Substitutions in a minibinder against EutP

The target was EutP, a probable acetate kinase from Escherichia coli.

Target sequence: MKRIAFVGSVGAGKTTLFNALQGNYTLARKTQAVEFNDKGDIDTPGEYFNHPRWYHALITTLQDVDMLIYVHGANDPESRLPAGLLDIGVSKRQIAVISKTDMPDADVAATRKLLLETGFEEPMFELNSHDPQSVQQLVDYLASLTKQEEAGEKTHHSE

Starting binder: QEAELLALAASLSERDRRKFEQRMDFFKNIIQQIKEQDPGISEETLQRYRDDFHRNLIRFFRRRQ

Modelled complex:
Amino acid sequence: MKRIAFVGSVGAGKTTLFNALQGNYTLARKTQAVEFNDKGDIDTPGEYFNHPRWYHALITTLQDVDMLIYVHGANDPESRLPAGLLDIGVSKRQIAVISKTDMPDADVAATRKLLLETGFEEPMFELNSHDPQSVQQLVDYLASLTKQEEAGEKTHHSE
Amino acid sequence: QEAELLALAASLSERDRRKFEQRMDFFKNIIQQIKEQDPGISEETLQRYRDDFHRNLIRFFRRRQ
């Protein structure tokens, strides 16, 4: 795992997860964050076809990373990534993270269904901002993927 | 390439065919918008986007069958 990108709306909780990864030396060196364009508005279905600058930037970023982590709040009922966006440049691993599961208006089941339709697959990770173990489980999973990749590199005799 | 995608679409359930068509429509629109934003974008880059999209689209729907 060479590089990791975080993608999510403002307020989705990706900063908390990003900060937790900074406590792991190996992961801290591989992580970058990508945010929605501050001037973009995709709350209306027809309008997300009208945010091409953000989508083009995301597609470009995905060419440079090995893993995409998409953070979506369980209290956010809106689809933020159009179906099909991840099909462009998706030779990379894609992980969905359901954040804010502790919020009164959270609906984890609905969020999981929305993410499956977007193109994400299991496993999906659920984060509770009041449960550090939920964040640590994701950090441990990501660290385990890094170890697997390093072991595979050592068994492939590169020039 | 269009023939392969049409054959896949014909093999899908009605529900999955609608989802397939939504993804195709999104891709067509985003490519057009990218060309408008970046008129100098190379055909090599656009072809890479098409190849990735088609491969991943087929993978997504074949796993659901």

Every structure and binding outcome here was predicted, and none was measured.

1. We began with L57V in the binder's third helix, where leucine only grazed target D87. Relative to the starting sequence, L57V made the design a better predicted binder. Valine rested more fully against D87, perhaps because a shorter side chain fitted more neatly. This design became the parent sequence, the one on which further substitutions were made.

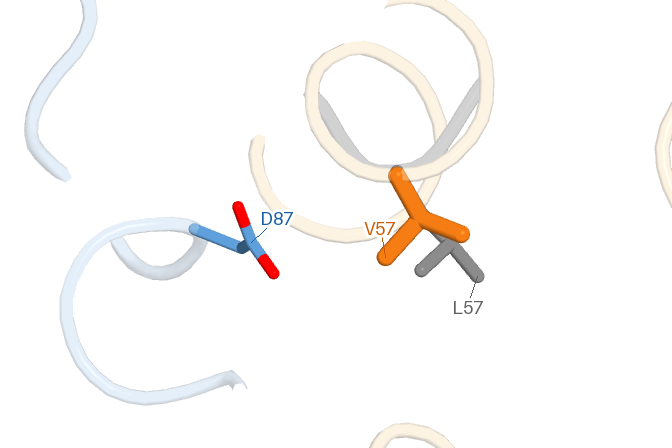
L57V beside target D87, with the old side chain gray, the new one orange and the target blue. The close-ups each come from a single predicted structure, whose polar contacts are dashed; the text counts only contacts that most of the models share.

2. Next came I34F in the second helix, where isoleucine touched target H56. With I34F in place, predicted binding rose. Phenylalanine reached target Y55 and I59 as well as H56, suggesting that a broad ring covered this largely nonpolar patch better. I34F was kept.

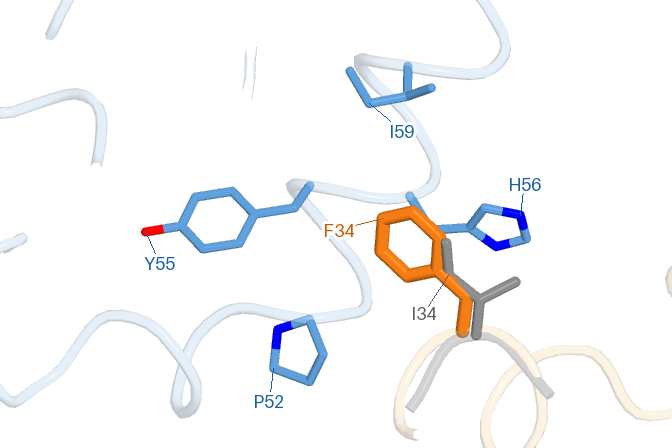
I34F with target P52, Y55, H56 and I59.

3. N29R replaced a second-helix asparagine that lay against target F49. The predicted consequence was weakened binding. Arginine still touched F49, but binder F26 and Q33 lost it, and binder F34 lost target Y55. The long, charged side chain may have disturbed its neighbors, and N29 stayed.

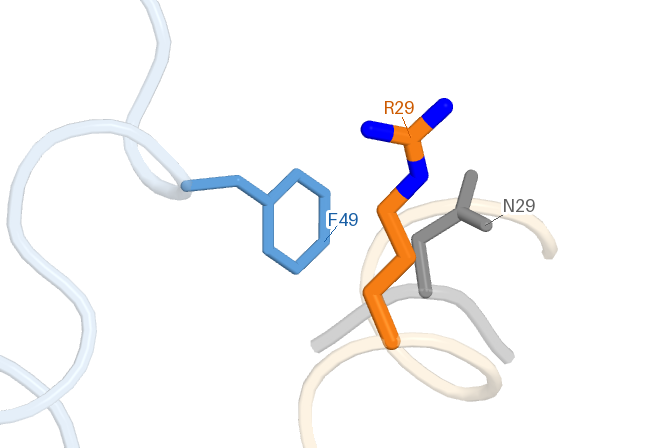
N29R beside target F49.

4. R63N changed an arginine near the end of the third helix that formed a salt bridge with target E121. What happened to modelled binding was that it went down. Asparagine hydrogen-bonded to E121, but a neutral amide was probably a poor substitute for the charge pair. The parent sequence kept R63.

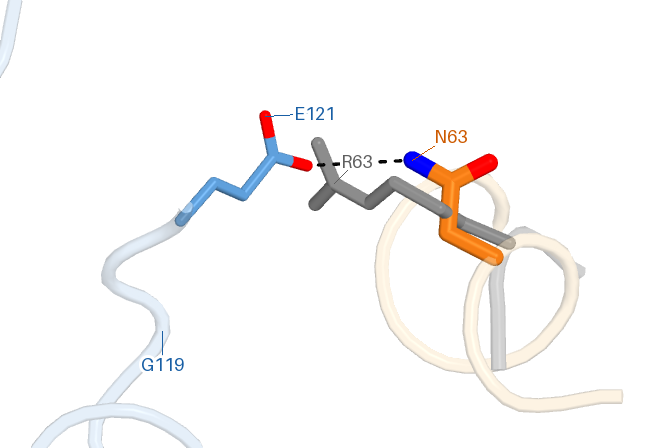
R63N with target G119 and E121.

5. N56F replaced a third-helix asparagine that touched target D87 and hydrogen-bonded to the backbone of target D87 and V90. Relative to the parent sequence, it made the design a far poorer predicted binder. The variant could not be placed reliably on the target, so its contacts were unknown. Phenylalanine cannot make those hydrogen bonds, and its bulk may also have interfered. N56 stayed.

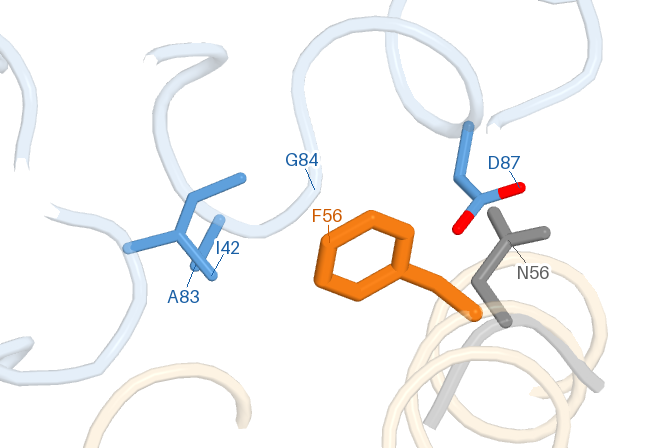
N56F with target I42, A83, G84 and D87, the old binder overlaid on the new pose.

6. This round combined S11T+E14P, in the first and second helices, where neither original residue had a lasting target contact. With the pair in place, predicted binding probably fell. Neither new residue engaged the target, but binder R15 came near the like charge of target K113, and binder R23 lost its hydrogen bond to the backbone of target T118. The contacts gave no direct reason to blame either substitution, and both were dropped.

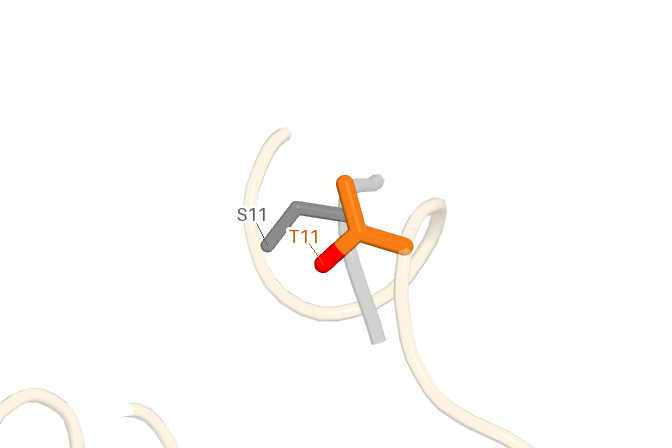
S11T, with no target residue near enough to be drawn.

7. Q33F altered a second-helix glutamine lying against target F49 and P52. The computed consequence was weakened binding. The binder shifted, with the new ring meeting target H56, while binder F26 and N29 left target F49 and binder F34 left target Y55. The ring apparently fitted only at the expense of existing packing, and Q33 stayed.

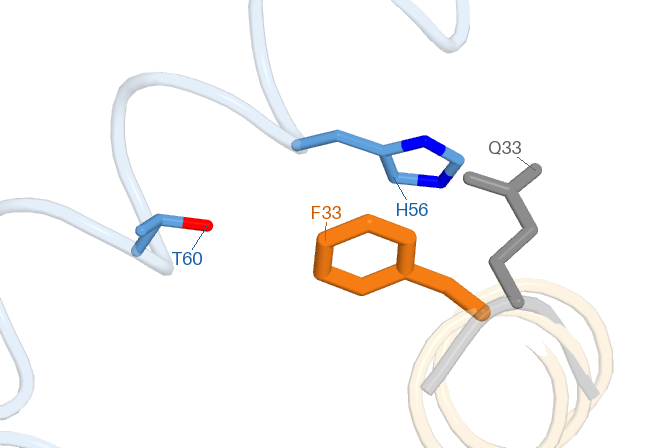
Q33F with target H56 and T60, the old binder overlaid on the new pose.

8. Q22E+Q37F both lay in the second helix. Binder Q22 had no consistent partner, while binder Q37 touched target P52 and R53 and hydrogen-bonded to the latter. What happened to predicted binding was that it went up. The glutamate met target A83 and the phenylalanine met target H56, possibly extending the aromatic packing beside binder F34. This round could not divide the credit, and both were carried forward.

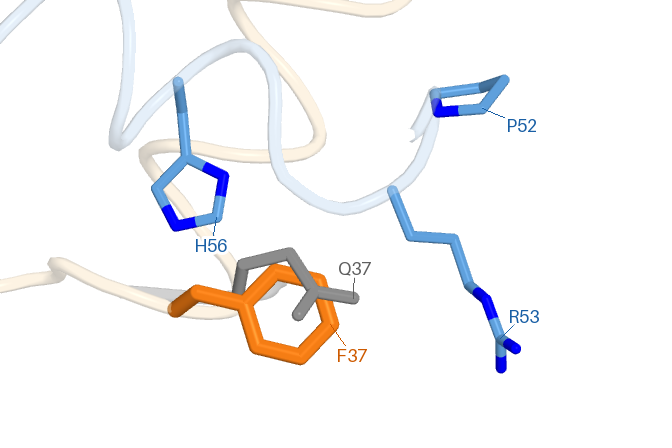
Q37F with target P52, R53 and H56.

9. F27L+R63E changed a second-helix ring touching target I88 and the arginine paired with target E121. Relative to the parent sequence, the pair made the design a poorer predicted binder. Leucine lost steady contact with the target, and glutamate put a negative charge beside E121. Lost packing, repulsion or both could have been responsible, and neither substitution was kept.

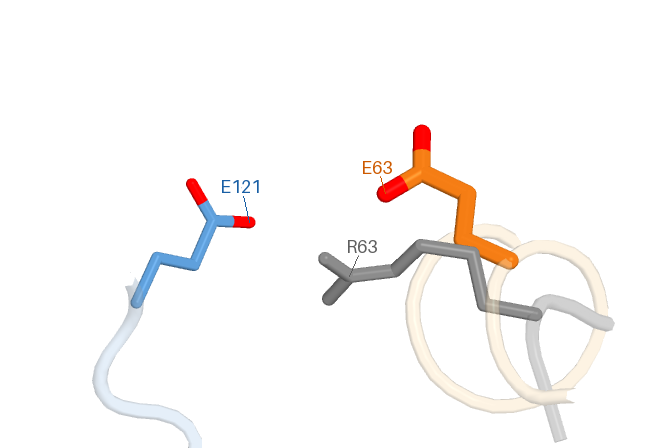
R63E beside target E121.

10. F37Q restored glutamine where the second-helix ring lay against target H56, leaving binder E22 intact. With F37Q in place, modelled binding fell. Glutamine touched target R53 and H56 and hydrogen-bonded to R53, but third-helix contacts with target I59, Q63 and G84 disappeared. The reversion suggested that the ring mattered in its own right, perhaps by seating the binder better. F37 stayed.

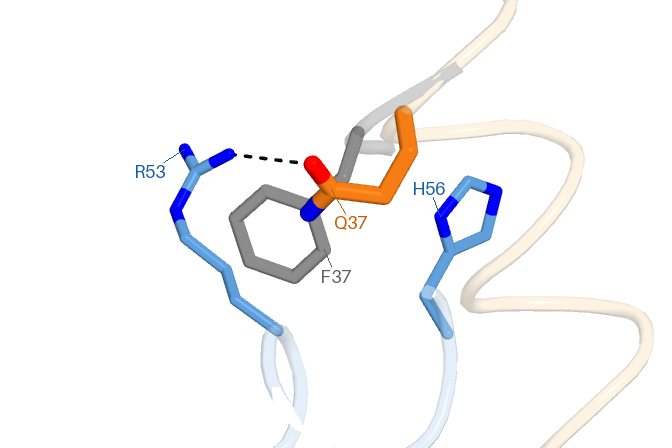
F37Q with target R53 and H56.

11. D52N neutralized a third-helix aspartate that only brushed target D87 and I88. The predicted consequence was strengthened binding. Asparagine settled against I88 and hydrogen-bonded to its backbone. Unlike aspartate, an amide can donate a hydrogen bond, and removing a negative charge near D87 may have helped too. D52N joined the parent sequence.

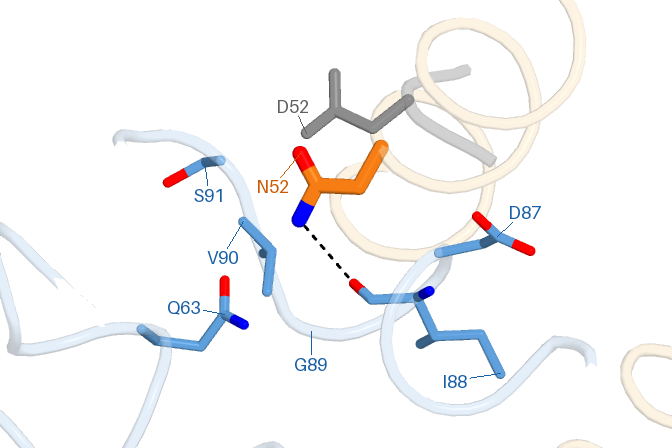
D52N with target Q63 and the stretch from D87 to S91.

12. I30F enlarged a second-helix residue that touched target P52 and Y55. What happened to computed binding was that it stayed roughly put. Phenylalanine contacted target Y55, H56, I59 and I88, but binder F34 lost I59 and binder N52 lost its packing against I88. The ring seemed to take over its neighbors' work with no net gain, and I30 was retained.

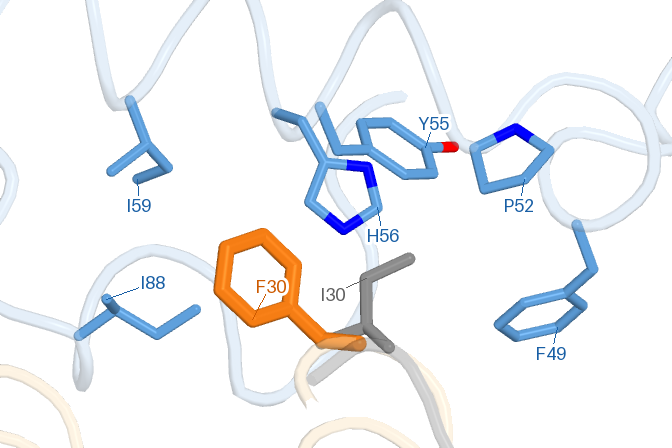
I30F with target F49, P52, Y55, H56, I59 and I88.

13. R48S+R63M removed two third-helix arginines. The first hydrogen-bonded to target Q63, and the second paired with target E121 and bonded to the backbone of target G119. Relative to the parent sequence, this made the design a poorer predicted binder. Serine kept a bond to Q63, whereas methionine merely touched E121, and binder K19 lost its salt bridge to target E117. Lost charge pairing was a plausible cause, though neither substitution was tested alone. Both were dropped.

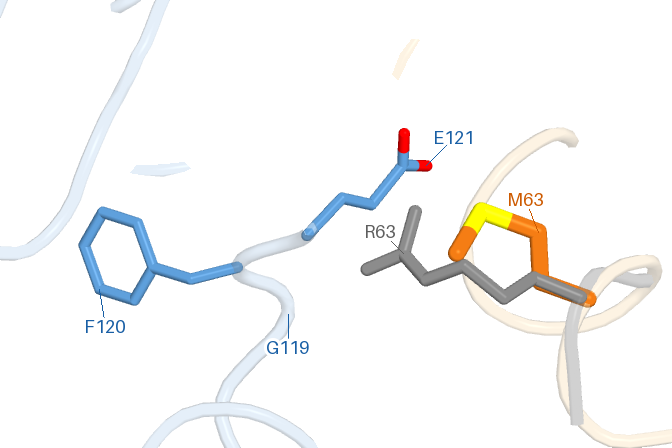
R63M with target G119, F120 and E121.

14. N29E revisited a second-helix asparagine that by now had no regular target contact. With N29E in place, predicted binding probably fell. Glutamate reached target Y55, while binder N52 lost its packing against target I88. These mixed changes offered no clear explanation, and N29 stayed.

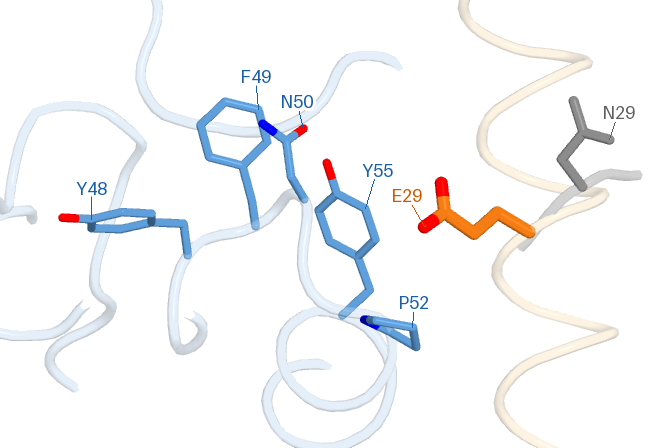
N29E with target Y48, F49, N50, P52 and Y55.

15. F34L replaced the second-helix ring that spanned target Y55, H56 and I59. The modelled consequence was probably weakened binding. Leucine held H56 and I59 but missed Y55, as the original isoleucine had, which suggested that the ring's reach mattered. The parent sequence kept F34.

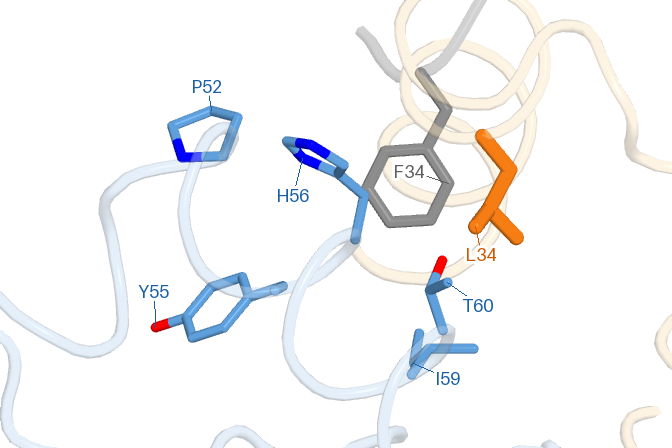
F34L with target P52, Y55, H56, I59 and T60.

16. N52I exchanged the third-helix asparagine that touched target I88 and bonded to its backbone. What happened to predicted binding was that it went down sharply. No dependable bound arrangement emerged. Isoleucine's side chain cannot hydrogen-bond, and its branched bulk may have crowded the target backbone. N52 stayed.

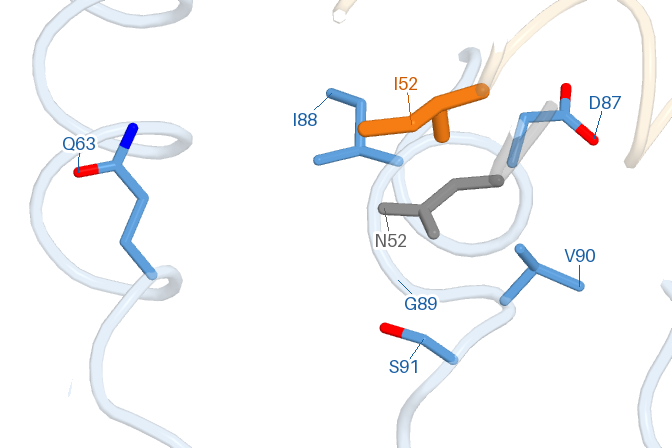
N52I with target Q63 and the stretch from D87 to S91.

17. N52T put a hydroxyl-bearing side chain in place of that same amide, bonded to the backbone of target I88. Relative to the parent sequence, it made the design a poorer predicted binder. Threonine only skimmed target D87, I88 and G89, apparently too short to make the bond. Being neutral and polar seemed insufficient here, and N52 was retained.

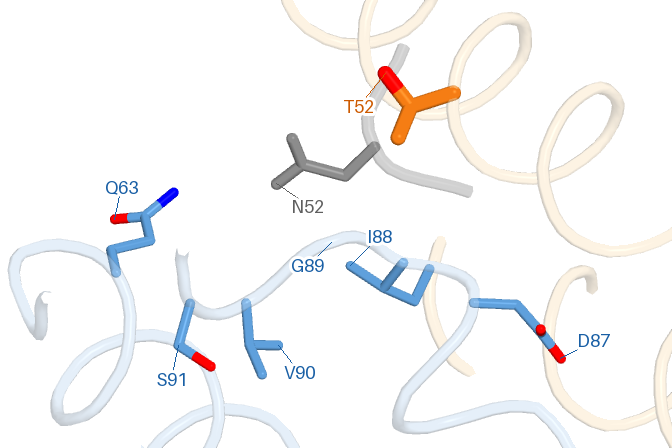
N52T with target Q63 and the stretch from D87 to S91.

The best design came from round 11 and carried Q22E+I34F+Q37F+D52N+L57V. It was predicted to bind far better than the starting binder, with a confidently modelled interface.

Final binder: QEAELLALAASLSERDRRKFEERMDFFKNIIQQFKEFDPGISEETLQRYRDNFHRNVIRFFRRRQ

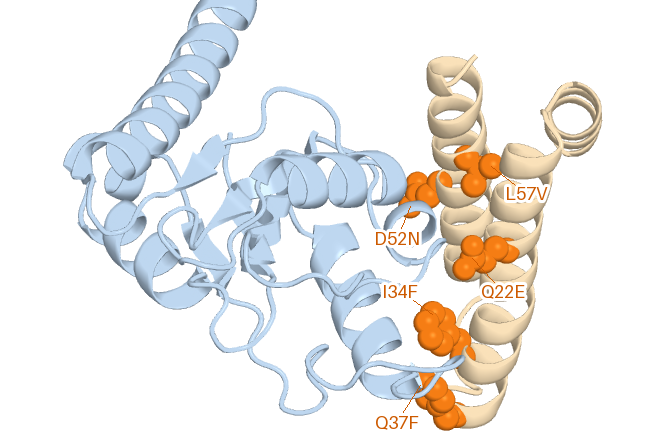
The final complex, with the target pale blue, the binder pale orange and the side chains that differ from the start as orange spheres.

So what did EutP want from a binder? Against the target helix bearing Y55, H56 and I59, the predictions favored aromatic rings at binder positions 34 and 37. Binder F26, F27 and I30 continued that nonpolar face toward target L85 and I88. Along the target backbone from D87 to V90, the predictions favored hydrogen-bonding asparagines at binder positions 52 and 56, with a compact valine at 57. They also favored arginine at binder position 63, opposite target E121. Binder K19, R23, R59 and R64 made further salt bridges to the target's acidic residues, although none of these was varied.

Above all, the predictions argued against bulky hydrophobic side chains at binder positions 52 and 56. They also disfavored losing the positive charge at 63, adding a ring at 33, and placing arginine, or probably glutamate, at 29. A ring at position 30 brought no predicted gain, apparently because it displaced contacts the binder already had.